# Recognition of SdhE by a helical minibinder

The target is SdhE, a gammaproteobacterial assembly factor that helps attach FAD to succinate dehydrogenase.

Target sequence: MMTASDNRRARLLWQCRRGMRELDLMLLAYVDSRYHELDAAGVQRLEQLLEYPDQVLLEVLMGRQPPADPALAELARAIRAAAGSHDG

Starting binder, 91 residues: HPLTPAELQRIFQRALRGKVRRGEEFMRAQKRKINATGLSPGQKRAALLDDLEFVMHVFRRLLRQHPEAVGGRFDAYVAAFRRRLEAILRN

Predicted structure:
Amino acid sequence: MMTASDNRRARLLWQCRRGMRELDLMLLAYVDSRYHELDAAGVQRLEQLLEYPDQVLLEVLMGRQPPADPALAELARAIRAAAGSHDG
Amino acid sequence: HPLTPAELQRIFQRALRGKVRRGEEFMRAQKRKINATGLSPGQKRAALLDDLEFVMHVFRRLLRQHPEAVGGRFDAYVAAFRRRLEAILRN
């Protein structure tokens, strides 16, 4: 449990738990399914996205307020898709 | 439009309590995981202190997102939470 990767994942998961059901479901689903595919830049972009306040983050993930940074906008779309893979 | 100071304080206090509770739970979970390793006692302590500093970093970020509610009490909030986390490490 002491590898740098294991510790980074645990810290990331804690940052994902916002206390809002909608956010927690989307963020945890994404990390559970995609963390192992992320390179260092991908992890950093996720950490950057998590800097948003909860209400802003919700609007971003729901696609109602896309981030100006295209990489964050793409990430938001990927997180939404992972949470609702059957919704289209 | 603009929230009242009382509304800002309520929003902040809810966010604060949630972050404190989840941060303490994270530290307890990390303590259990690290203590179950084969690391030396000194290595275990260093790893837990590193996790504590990470939690404090995220906590300061929360405080900075609520400047009106925090006001001049930034250092007091930081010190109080750090003491709670250090108590978890001692037990």
């Amino acid at each position: 449990m002491m590898t740098a990767s294991d510790n980074r994942r645990a810290r990331l998961l804690w940052q994902c738990r916002r206390g809002m059901r909608e956010l927690d479901l989307m963020l945890l689903a994404y990390v559970d399914s995609r963390y192992h595919e992320l390179d260092a830049a991908g992890v950093q972009r996720l950490e950057q996205l998590l800097e948003y306040p909860d209400q802003v983050l919700l609007e971003v993930l729901m696609g109602r307020q896309p981030p100006a940074d295209p990489a964050l906008a793409e990430l938001a779309r990927a997180i939404r898709a992972a949470a609702g893979s059957h919704d289209g | 439009h603009p929230l009242t100071p009382a509304e800002l304080q309520r929003i902040f206090q809810r966010a604060l309590r949630g972050k404190v509770r989840r941060g303490e739970e994270f530290m307890r979970a990390q303590k259990r995981k690290i203590n179950a390793t084969g690391l030396s006692p000194g290595q275990k302590r260093a790893a837990l202190l590193d996790d504590l500093e990470f939690v404090m970093h995220v906590f300061r970020r929360l405080l900075r997102q609520h400047p009106e509610a925090v006001g001049g009490r930034f250092d007091a909030y930081v010190a109080a939470f750090r003491r709670r986390l250090e108590a978890i490490l001692r037990n």

The site is mostly helical. One stretch of the target presents N7, A10, R11, W14 and Q15, flanked by loop residues M2 and R17, and another contributes E51. The binder's first helix meets it with K19, R22, F26, Q30 and I34, and its second with D50, D51, F54, V55, V58, R61 and Q65.

All structures and shifts in binding are computed predictions, not measurements. Each design alters the binder and is compared with the baseline, the best design so far.

## 1. D50N and R61W

Together, D50N and R61W seem to diminish predicted affinity sharply. In the baseline, binder D50 forms a salt bridge with target R11, while binder R61 pairs with target E51 and hydrogen-bonds to target Q15. The variant has no reliable placement, plausibly because both charge pairs are removed, and is discarded.

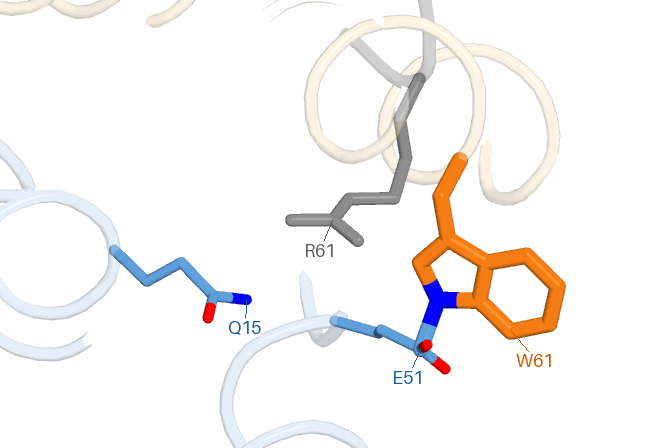
R61W is shown with the old side chain gray, the new one orange, and target Q15 and E51 blue. Each close-up shows one of several predicted models, with close polar atoms joined by dashes; the discussion ignores those that don't recur across predictions.

## 2. K33A and I34L

Per the model, binding after K33A and I34L moves upward from the baseline. Binder K33 has no steady target contact, whereas A33 grazes target M2, and L34 rests against M2 as isoleucine did. A small nonpolar neighbor may suit methionine better than lysine does, though neither change is isolated. Both are carried forward.

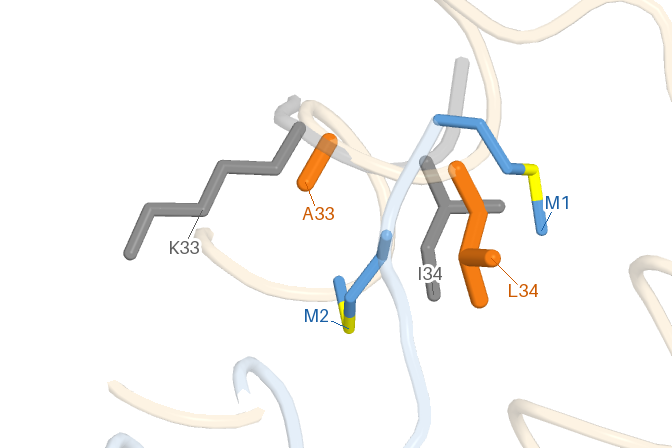
K33A and I34L are shown beside target M1 and M2.

## 3. R22E, L39R, F54R and V58R

Set against the baseline, the variant with R22E, L39R, F54R and V58R has far inferior predicted binding. Binder R22 normally hydrogen-bonds with target W14 and R17, and binder F54 and V58 cover W14; loop residue L39 has no steady contact. No dependable complex emerges, perhaps because charges replace the nonpolar cover on the tryptophan. The baseline stands.

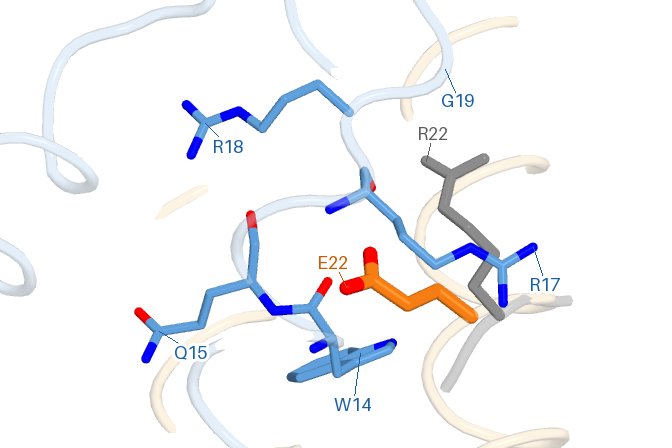
R22E is overlaid on the earlier pose, near target W14, R17 and R18.

## 4. D51Q and F54E

D51Q with F54E appears to diminish modelled affinity greatly. Beforehand, binder D51 forms a salt bridge with target R11, and binder F54 lies against target R11, W14 and Q15. The model cannot place the variant with confidence, and it is dropped. Losing a charge pair and putting a carboxylate in an aromatic ring's place may both contribute.

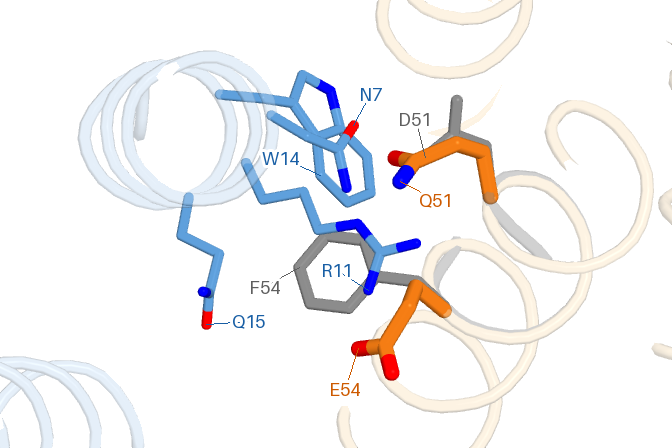
F54E and D51Q are overlaid on the earlier pose, with target N7, R11, W14 and Q15.

## 5. R61H

After R61H, computed binding moves downward from the baseline. Histidine still touches target E51 and hydrogen-bonds to its backbone, but the bond to target Q15 disappears. Arginine's reach and positive charge probably suit this polar patch better, and it stays.

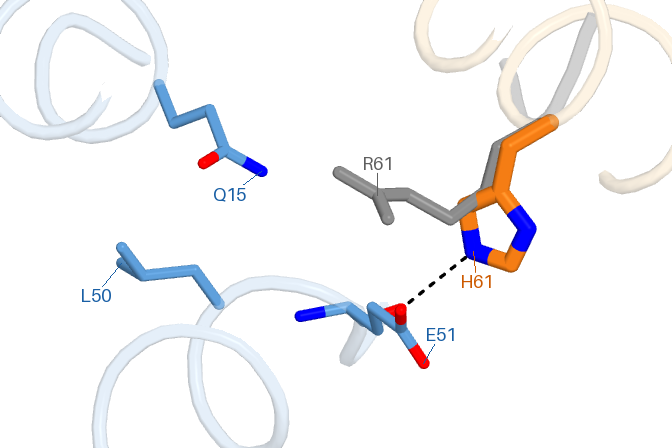
R61H is shown with target Q15, L50 and E51.

## 6. F26W, L34K, F54Y and R61I

The variant with F26W, L34K, F54Y and R61I is predicted to be far inferior to the baseline. All four positions carry contacts: binder F26 and F54 with target R11 and W14, binder L34 with target M2, and binder R61 with target Q15 and E51. With no trustworthy arrangement to inspect, crowding by larger rings cannot be separated from the other losses. None is kept.

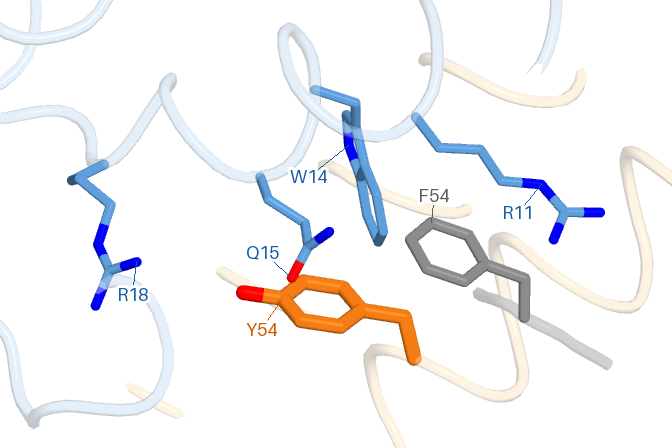
F54Y is overlaid on the earlier pose, among target R11, W14, Q15 and R18.

## 7. R22F, F26K, L39I and D51P

R22F, F26K, L39I and D51P seem to diminish predicted affinity severely. They remove arginine's hydrogen-bonding group near target R17, the ring against target A10, R11 and W14, and an acidic partner of R11. Proline may also distort the binder's second helix. The binding geometry becomes uncertain, and the baseline holds.

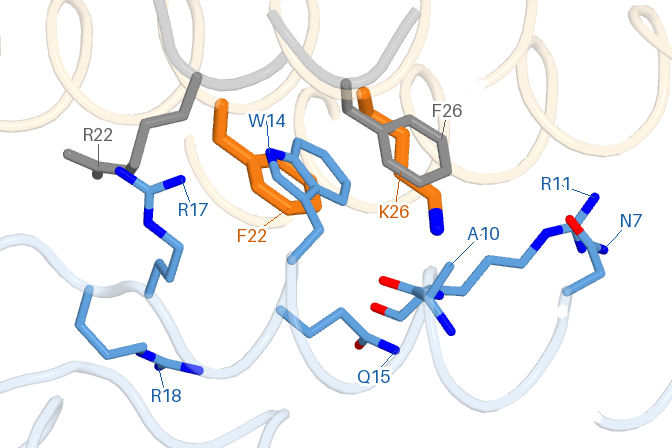
R22F and F26K are overlaid on the earlier pose, near target A10, R11, W14 and R17.

## 8. A33F

Per the model, binding after A33F moves steeply downward. Binder A33 only brushes target M2, yet phenylalanine here is enough to leave the complex without a reliable structure. The position probably lacks room for a ring, and alanine stays.

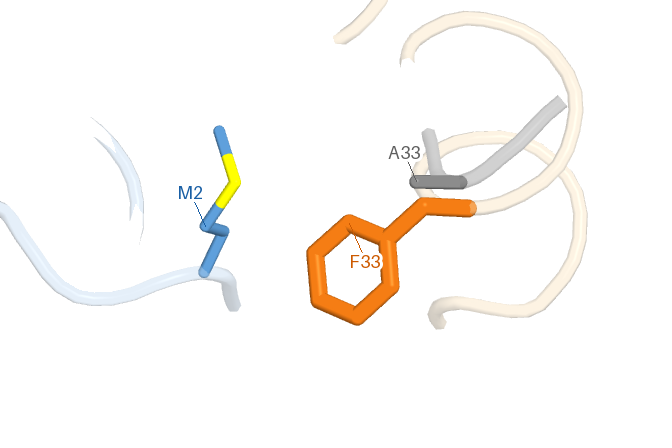
A33F is shown beside target M2.

## 9. L34V and D50Q

Compared with the baseline, the L34V and D50Q variant shows much inferior computed binding. Valine shortens the side chain facing target M2, and glutamine removes a charge paired with target R11. Either could explain why no convincing complex is found, and both are dropped.

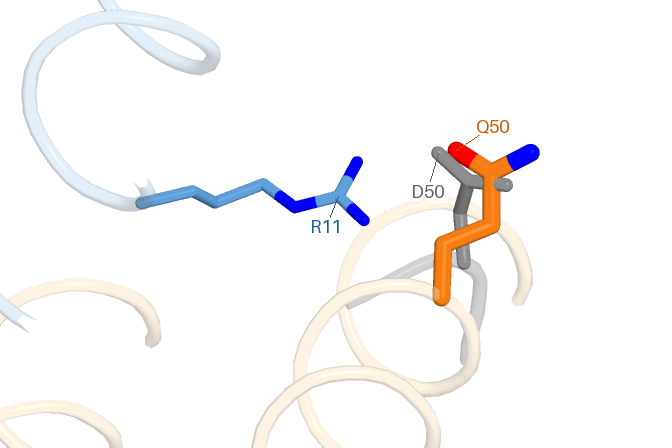
D50Q is shown with target R11.

## 10. F54M

F54M seems to diminish predicted affinity. Methionine still meets target R11, W14 and Q15, but its surroundings shift. Binder H57 gains a hydrogen bond to target E51, and binder R61 trades its bond to target Q15 for one to the target's L50 backbone. Binder D50 loses its salt bridge to target R11, and binder R22 its packing against target R17. The rigid phenyl ring, which is retained, may keep these neighbors aligned.

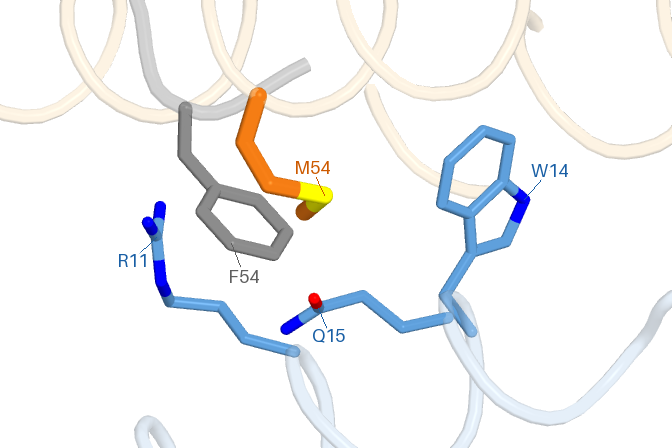
F54M is shown among target R11, W14 and Q15.

## 11. G23A

With G23A, modelled binding moves upward from the baseline. Glycine scarcely reaches target W14, whereas alanine's methyl group rests against it. The change probably fills a small gap and may also steady the binder's first helix. It joins the baseline.

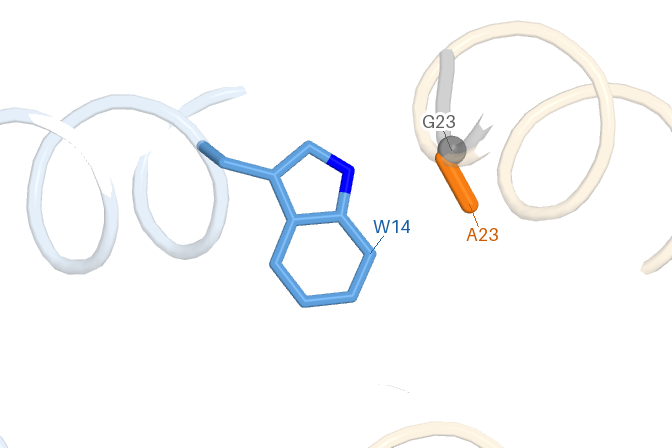
G23A is shown beside target W14.

## 12. V58N

The V58N variant is set against the baseline, and its predicted binding is far inferior. Asparagine keeps valine's contact with target W14, but binder Q65 loses its hydrogen bond to the backbone of target E51. Burying an amide that gains no hydrogen bond to the target may be costly, and the change is not adopted.

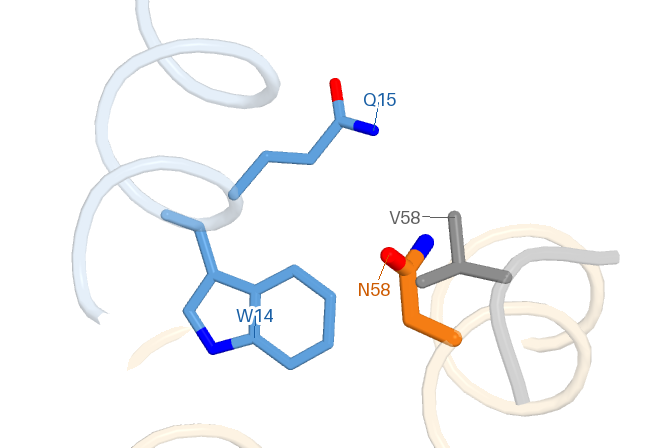
V58N is shown with target W14 and Q15.

## 13. R22Q, E25D, D50Y and F54I

R22Q, E25D, D50Y and F54I appear to diminish computed affinity greatly. Binder E25 has no steady contact, but the other changes shorten the side chain at target R17, remove a salt bridge to target R11, and take a ring away from target W14. The variant cannot be placed reliably and is set aside, with no single cause identifiable.

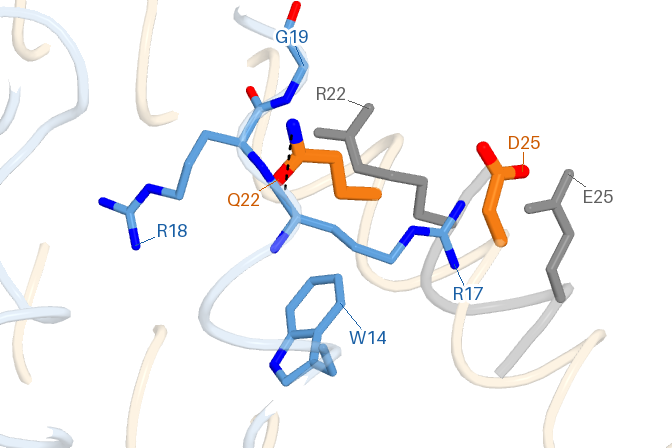
R22Q and E25D are shown near target W14, R17, R18 and G19.

## 14. K19L, R22Q, F54N and V55Y

After K19L, R22Q, F54N and V55Y, predicted binding moves far below the baseline. Each original residue contacts target W14, and the variant finds no well-defined position. Reshaping so much of the tryptophan's surroundings probably spoils the fit. The baseline is unchanged.

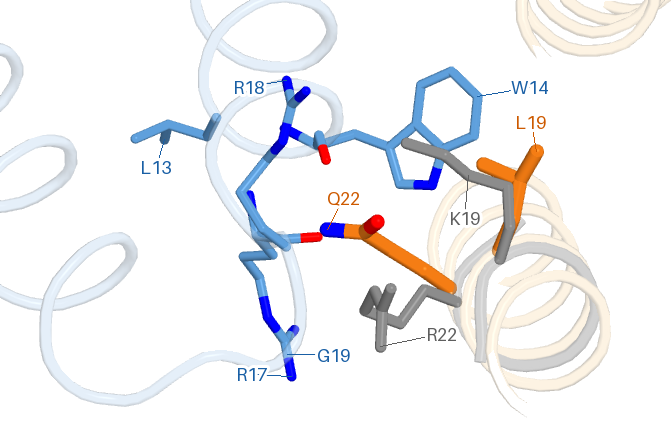
R22Q and K19L are overlaid on the earlier pose, near target L13, W14 and R17.

## 15. L3P and V58N

The L3P and V58N variant proves far inferior to the baseline in modelled binding. Binder position 3 has no steady target contact in either form. As in design 12, binder N58 touches target W14 while binder Q65 loses its bond to target E51, suggesting that the asparagine is again responsible. The pair is discarded.

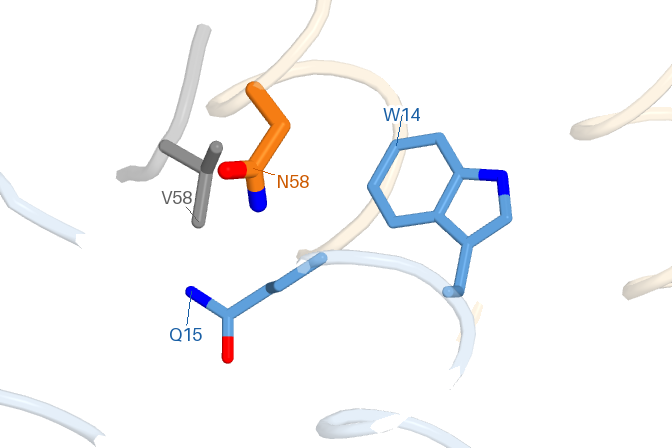
V58N is shown beside target W14 and Q15.

## 16. E25L and A33E

E25L with A33E seems to diminish predicted affinity. Binder position 25 remains without steady contact, while E33 presses more fully against target M2 than alanine does. A carboxylate may be a poor neighbor for methionine, though an effect of E25L cannot be excluded. Neither is kept.

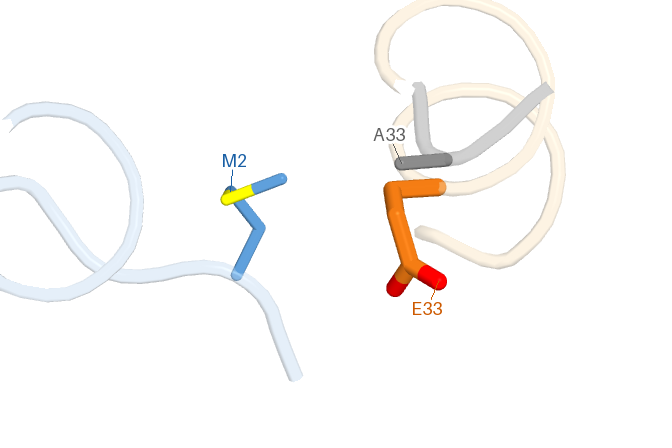
A33E is shown with target M2.

## 17. L8A, K19A, L34I and V58N

Per the model, binding after L8A, K19A, L34I and V58N moves upward, and all four enter the baseline. Binder position 8 makes no steady target contact, A19 gives up lysine's contact with target W14, and the restored I34 still meets target M2. Binder N58 now lies against target W14 and Q15 and hydrogen-bonds to Q15.

Elsewhere, binder H57 gains packing and a hydrogen bond with target E51, while binder Q65 loses its bond there. Binder A23 eases away from target W14, and binder R61 approaches the like charge of target R18. The accompanying changes may let the helices settle so that N58 finds the partner it lacks in designs 12 and 15, but no single change can be credited.

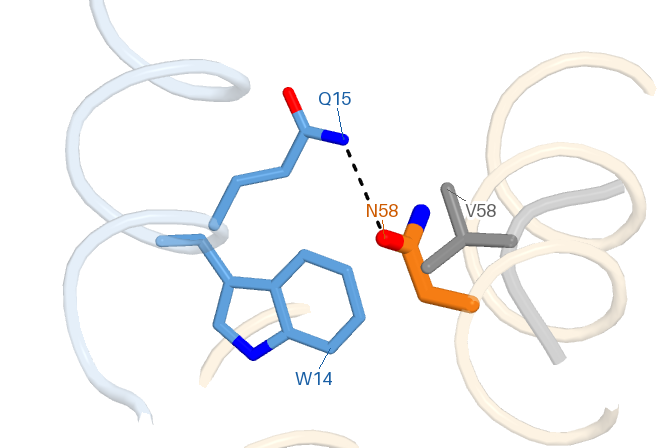
V58N is shown alongside target W14 and Q15.

## 18. R22L and A23D

Against the baseline, the R22L and A23D variant has far inferior predicted binding. Leucine cannot reproduce arginine's hydrogen bond to the backbone of target R17, and aspartate brings a charge to where alanine skims target W14. Both may contribute to the lack of a credible complex, and both are dropped.

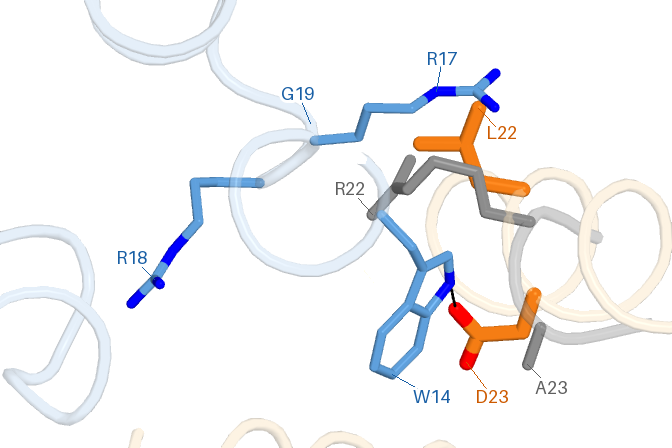
R22L and A23D are shown near target W14, R17, R18 and G19.

## 19. R22H and F54Y

R22H with F54Y seems to diminish computed affinity sharply. Binder H22 still touches target R17 but loses the hydrogen bonds with target W14 and R17. Binder Y54 adds hydrogen bonds to target Q15 and the R11 backbone, while binder R61 loses its salt bridge to target E51. The new bonds apparently fail to offset the losses, and the baseline stands.

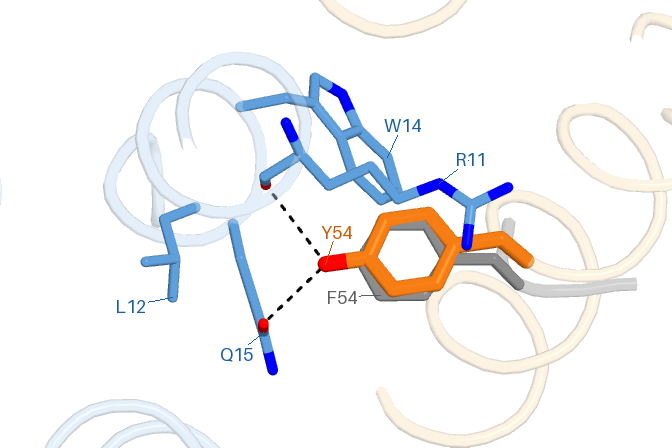
F54Y is shown among target R11, L12, W14 and Q15.

## The resulting binder

Design 17 is the best overall, with predicted binding far better than the start and a confidently modelled interface. Its net changes are L8A, K19A, G23A, K33A and V58N.

Final sequence: HPLTPAEAQRIFQRALRGAVRRAEEFMRAQKRAINATGLSPGQKRAALLDDLEFVMHNFRRLLRQHPEAVGGRFDAYVAAFRRRLEAILRN

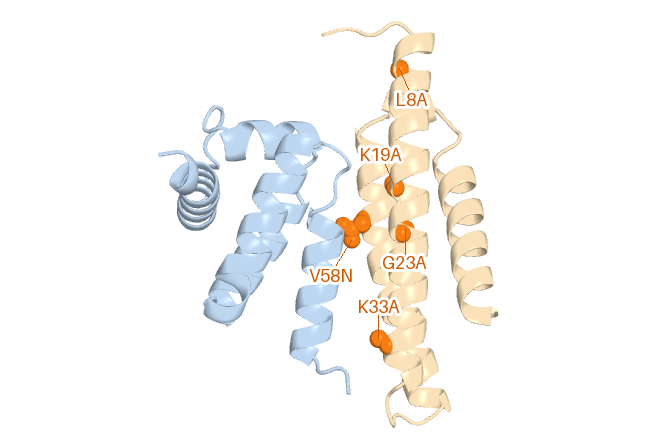
The final complex shows the target in pale blue, the binder in pale orange, and side chains that differ from the start as orange spheres.

## What SdhE asks of a binder

The predictions favor a close, largely nonpolar fit around target W14, built from binder F26, F54 and V55, with a small alanine at 23. Polar contacts surround this center: acidic binder D50 and D51 pair with target R11, binder Q30 bonds to target N7, and binder H57 and R61 engage target E51. Arginine is favored at binder position 22, where it reaches the backbone of target R17 despite their like charges, although every replacement comes with other changes.

Near target M2, the predictions favor alanine at binder position 33 and isoleucine or leucine at 34. Asparagine at 58 is favored only in the setting where it hydrogen-bonds to target Q15; otherwise valine fares better. Single changes argue against a bulky ring at 33, methionine at 54 and histidine at 61. Combined changes argue, less directly, against new charges in the nonpolar patch on target W14 and against removing the acids that face target R11.